Student: How does a nanobody grip a site where greasy helical side chains lie beside more polar strands? The target is an AsnC family transcriptional regulator: MTALDRIDLHLLAVLQTEGRITNAELAERVNLSPSACLRRLQRLEADQVVTGYAAQVDPLAVGLGLQAFVRVQLVKHEAEVIERFVERVNGWDEVVACHALTGDMDYLLHVYVADLADFSRFLLDRLLNAAGVADVNSSFVLRTVKRSPSLPLPRAENPPSPSHNVAGNRR

The starting nanobody, numbered sequentially along its chain, is: DVQLQESGGGLVQAGGSLRLSCAASGSILDFIMVGWWRQAPGKEREFVARIILNSDIGLADSVKGRFTISIDSAENTLALQMNRLKPEDTAVYYCFAFLTRFYWGQGTQVTVSS

Tutor: In general, it must bury the hydrocarbon while giving polar groups partners to replace the water they lose. All structures and outcomes here are a model's predictions, plausible but untested. Each mutant is compared with the parent sequence, the best design so far.

Student: What does I32E+T100Y do?

Tutor: It is inferior by the score. In the parent, CDR1's Ile32 rests against target Leu116 and Phe140, while CDR3's Thr100 hydrogen-bonds to target Ser138, backbone to backbone. The mutant cannot be placed reliably. A charge beside those greasy residues may be costly, though the tyrosine could also contribute.

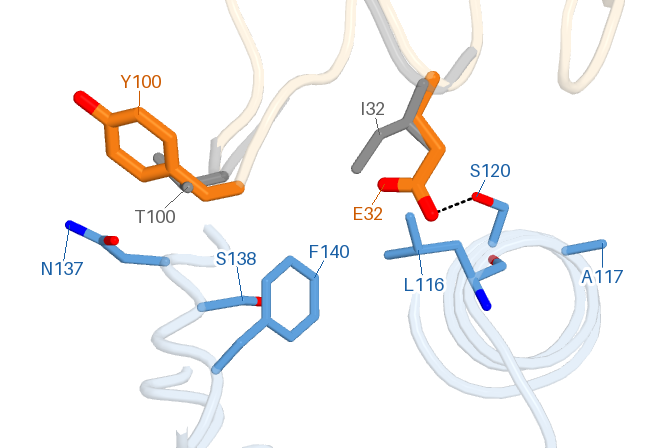
I32E+T100Y near target Leu116, Ser138 and Phe140, with old side chains gray, new ones orange and target residues blue. Here and below, any dashes link polar atoms that lie close in one sampled model; the text counts only contacts that most of the models share.

Student: And T100F+F102I?

Tutor: The predicted effect is positive, making this the parent. Phe100 keeps the backbone bond and adds ring packing on target Phe140, which binder Ile32 relinquishes. Ile102 covers target Leu123 and Leu128, as phenylalanine did. Binder Arg45 also gains a hydrogen bond to the target's Leu128 backbone. Aromatic packing plausibly helps, but the two changes cannot be credited separately.

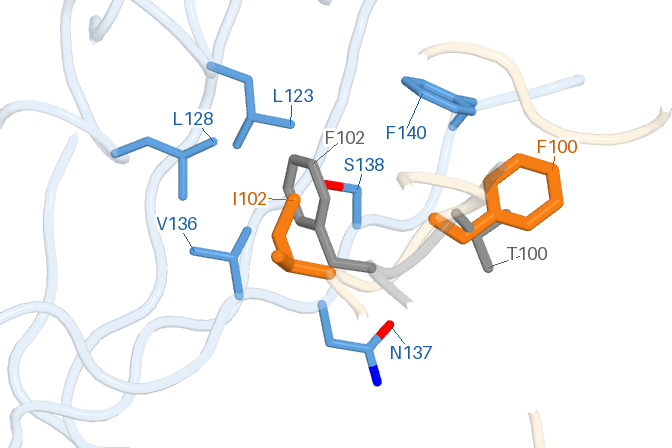
F102I+T100F beside target Leu123, Leu128, Ser138 and Phe140.

Student: What about F98Y?

Tutor: It is predicted to be tolerated, ranking about level, so the parent stays. This CDR3 ring still contacts target Phe119 and Leu123, and tyrosine hydrogen-bonds to Ser138. Its packing on Ser138 and Phe140 disappears, as does binder Arg45's bond to Leu128, so gains and losses may cancel.

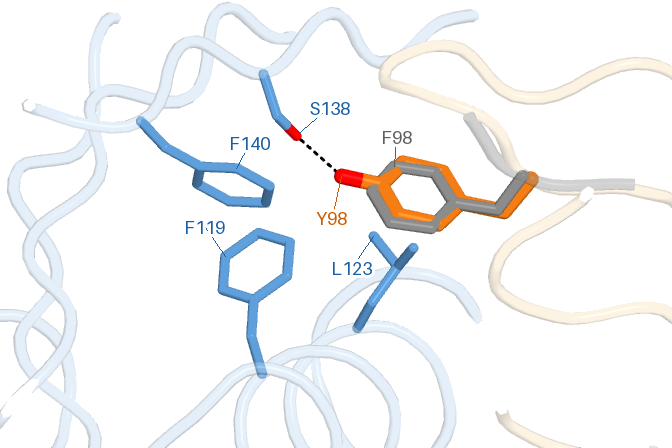
F98Y among target Phe119, Leu123, Ser138 and Phe140.

Student: Suppose it comes as M33I+L53D+F98Y?

Tutor: That mutant is superior by the score, and all three changes carry forward. Ile33 in CDR1 keeps methionine's contacts with target Ser120 and Leu124. Leu53 in CDR2 only grazed target Ala117, and Asp53 has no lasting partner. Tyr98 again bonds to Ser138, while binder Ile102 gains packing on target Asp135 and Val136. Since F98Y alone was neutral, the benefit probably involves the other changes or the combination.

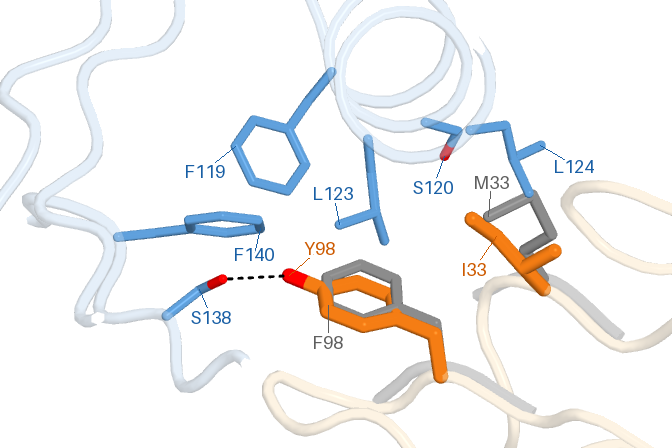
F98Y and M33I with target Phe119, Ser120, Leu123, Leu124 and Ser138.

Student: How does Y98S+F100Y fare?

Tutor: It is predicted to be very damaging, with no dependable binding geometry. Serine is probably too short to replace Tyr98's ring against target Phe119 and Leu123, and position 100 gains a hydroxyl near target Phe140. Either could be responsible.

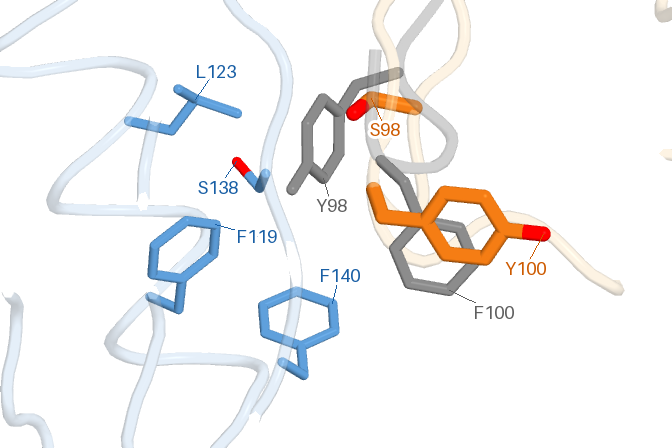
F100Y+Y98S near target Phe119, Leu123, Ser138 and Phe140.

Student: What happens with D56W?

Tutor: The predicted effect is negative. In this parent, CDR2's Asp56 only brushes target Arg121, and tryptophan merely skims target Ala117. Such faint contacts explain little, though perhaps a large ring with nothing to bury against is a poor trade for an acid near arginine.

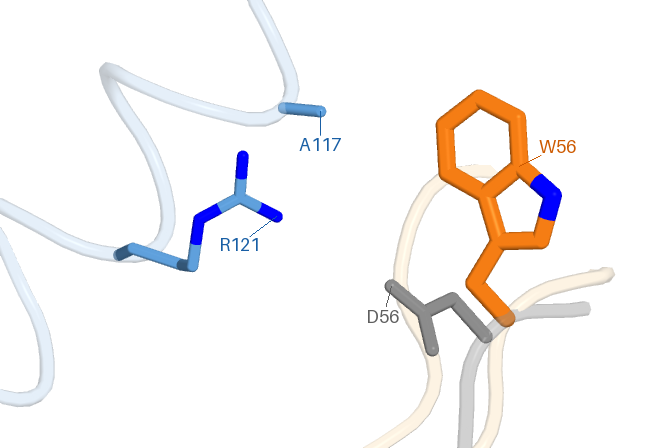
D56W beside target Ala117 and Arg121.

Student: And Y98L+F100S+I102L?

Tutor: It is far inferior by the score, and its placement is uncertain. It removes the rings facing target Phe119, Leu123 and Phe140. It also reshapes Ile102, which lies against target Leu128, Asp135 and Val136 and pairs with Val136's backbone. Lost aromatic surface is a likely cause, but no change is isolated.

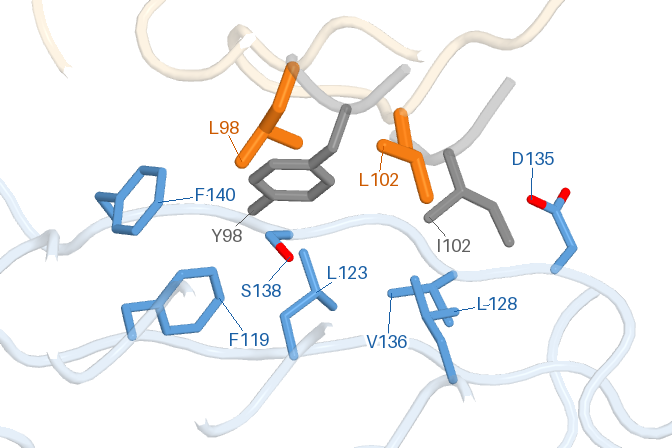
I102L and Y98L with target Phe119, Leu123, Leu128, Asp135 and Val136.

Student: What does F96W+R101I give?

Tutor: It is predicted to bind much more weakly, without a trustworthy arrangement. In the parent's CDR3, Phe96 sits on target Leu124 and Leu128, while Arg101 forms a salt bridge with target Asp135 and leans on Asn137. Tryptophan may crowd the leucines, and isoleucine cannot supply the charge.

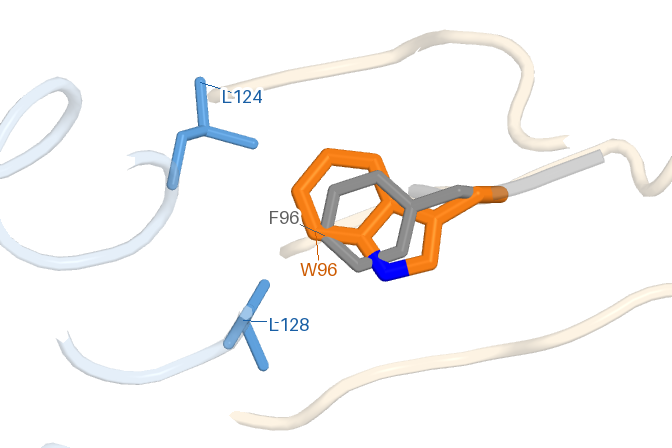
F96W against target Leu124 and Leu128.

Student: What about I33L?

Tutor: The predicted effect is strongly negative. Isoleucine touches target Ser120 and Leu124, whereas leucine keeps only Leu124, and binder Ile102 loses target Asp135. Both isoleucine and the earlier methionine reach Ser120, so leucine's branching may fit poorly here. These small contact changes hardly explain so large a drop.

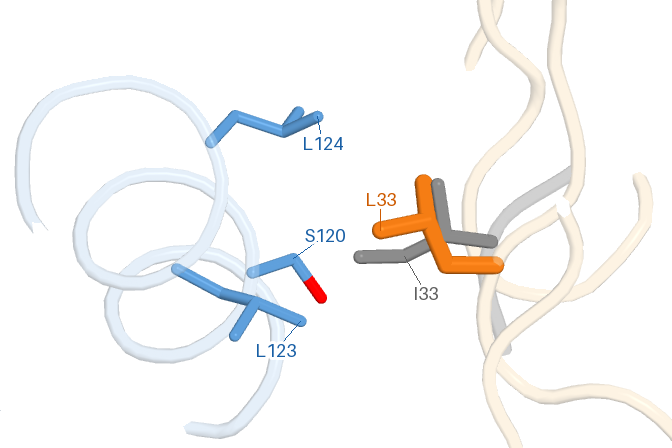
I33L near target Ser120, Leu123 and Leu124.

Student: And Y98V+F100I?

Tutor: It is predicted to be highly damaging, and the model settles on no clear complex. Both residues are hydrophobic, but presumably lack the rings' reach toward target Phe119, Leu123 and Phe140. Valine also cannot replace Tyr98's hydrogen bond to target Ser138.

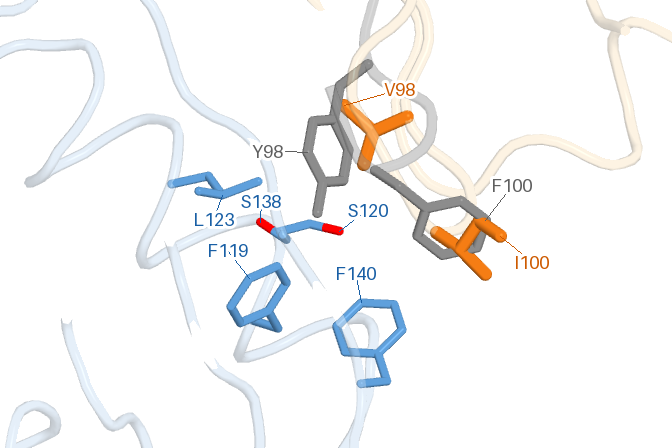
F100I+Y98V facing target Phe119, Leu123, Ser138 and Phe140.

Student: How about I32P+F96V?

Tutor: This is much inferior by the score, with no credible docking. Proline may distort CDR1 where Ile32 meets target Leu116, and valine may leave a gap where Phe96 covers target Leu124 and Leu128. Their shares of the loss are unknown.

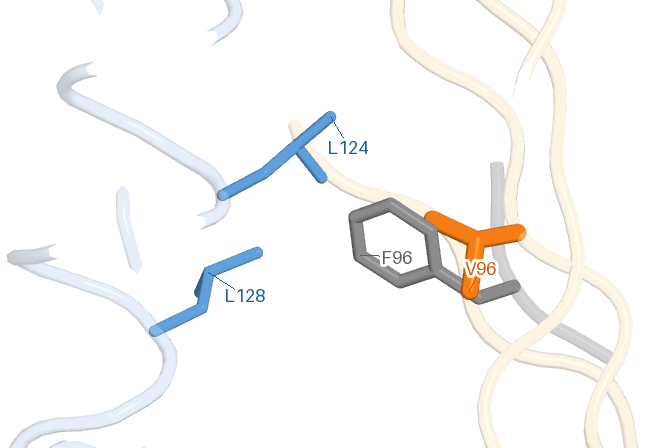
F96V beside target Leu124 and Leu128.

Student: What comes of D56Y+R101L+I102F?

Tutor: It is predicted to bind far more weakly, and its contacts cannot be read with confidence. Asp56's slight touch with target Arg121 is replaced, and leucine cannot form Arg101's salt bridge to target Asp135. Phenylalanine at 102 was compatible with the starting interface, so I suspect the lost charge, without proof.

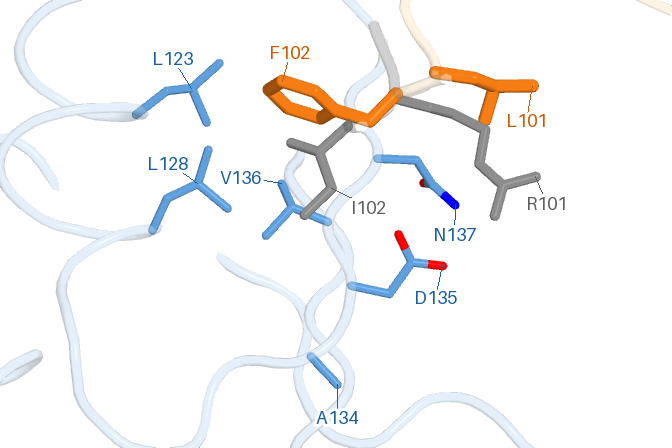
I102F and R101L near target Leu128, Asp135, Val136 and Asn137.

Student: And I32M+R50W+D56G?

Tutor: The predicted effect is sharply negative, leaving the binding mode unresolved. The parent's Ile32 meets target Leu116, CDR2's Arg50 lies against target Leu124, and Asp56 is marginal. A rigid tryptophan might not fit where arginine bends, and glycine might loosen the loop, but no single cause emerges.

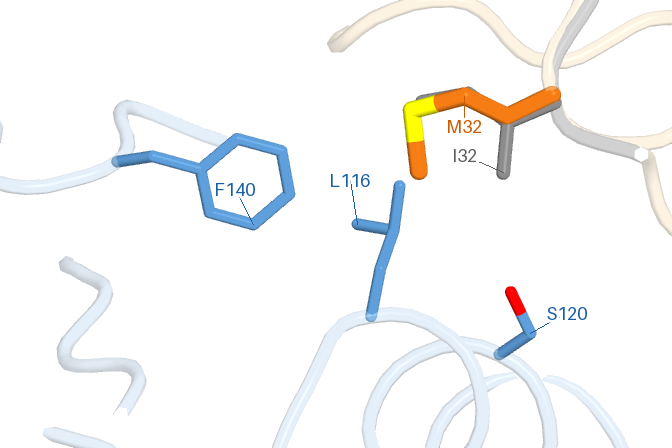
I32M with target Leu116, Ser120 and Phe140.

Student: What does I52L do?

Tutor: It is predicted to bind more tightly and becomes the parent. In CDR2, Ile52 contacts target Ser120 and Leu124; Leu52 keeps Ser120 and trades Leu124 for Leu116 and Ala117. Binder Ile33 also leaves Leu124, while framework Trp37 picks it up. Moving the branch outward apparently suits this stretch of helix.

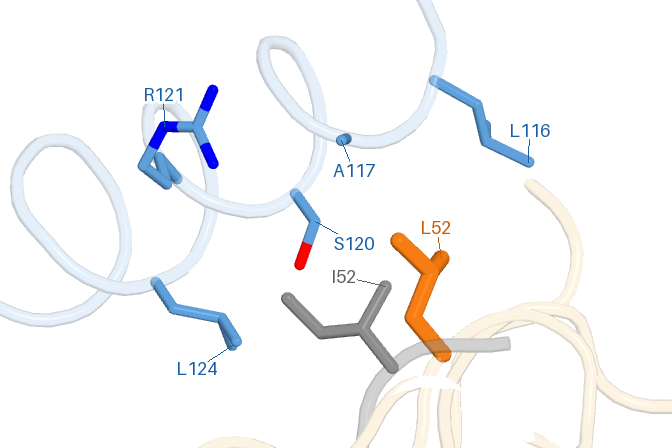
I52L along target Leu116, Ala117, Ser120 and Leu124.

Student: And S55D+R101S?

Tutor: It is predicted to be severely damaging. Position 55 in CDR2 has no stable target contact before or after. Ser101 hydrogen-bonds to target Asn137 but forfeits the Asp135 salt bridge. Binder Arg45 loses its bond to the target's Val133 backbone, and Phe100 loses a backbone bond to Ser138. Removing arginine seems the likelier cause, although the added acid could matter.

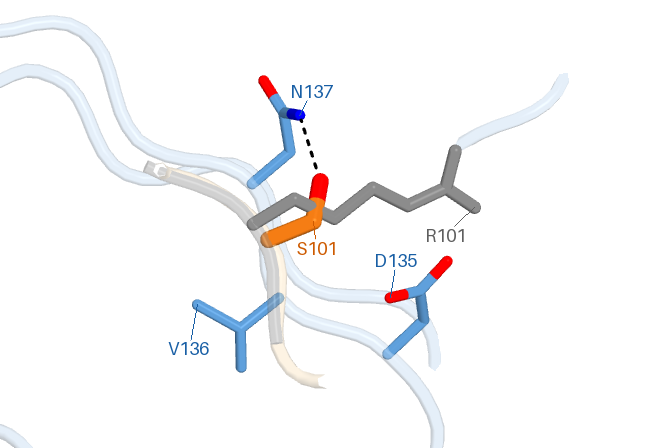
R101S beside target Asp135, Val136 and Asn137.

Student: Which design is best overall?

Tutor: The one carrying M33I+I52L+L53D+F98Y+T100F+F102I. It is far superior to the start by the score, although its predicted interface is only moderately confident: DVQLQESGGGLVQAGGSLRLSCAASGSILDFIIVGWWRQAPGKEREFVARILDNSDIGLADSVKGRFTISIDSAENTLALQMNRLKPEDTAVYYCFAYLFRIYWGQGTQVTVSS

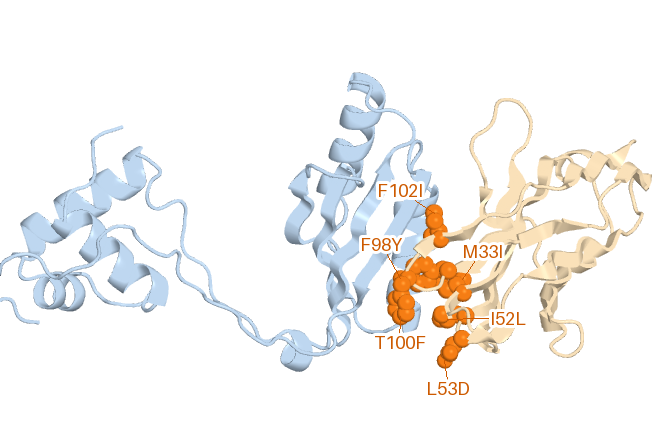
The whole final complex, with the target pale blue, the binder pale orange and side chains that differ from the start as orange spheres.

Student: So what does this target want?

Tutor: The predictions favor closely fitted hydrophobic cover on its helices: binder Ile32, Ile33 and Leu52 around target Leu116, Ala117 and Ser120, with binder Trp37 and Phe96 over target Leu124 and Leu128. They favor an aromatic ring at binder position 98 against target Phe119 and Leu123, and phenylalanine at 100 against target Phe140.

Along the target's strand, they favor backbone pairing from binder Phe100 and Ile102 to Ser138 and Val136, with binder Arg101 balancing Asp135. Framework Arg45 adds bonds to the target backbone.

They disfavor leucine at binder position 33 and tryptophan at 56. Shrinking the CDR3 rings or removing Arg101 also looks risky, though that evidence comes only from combined changes.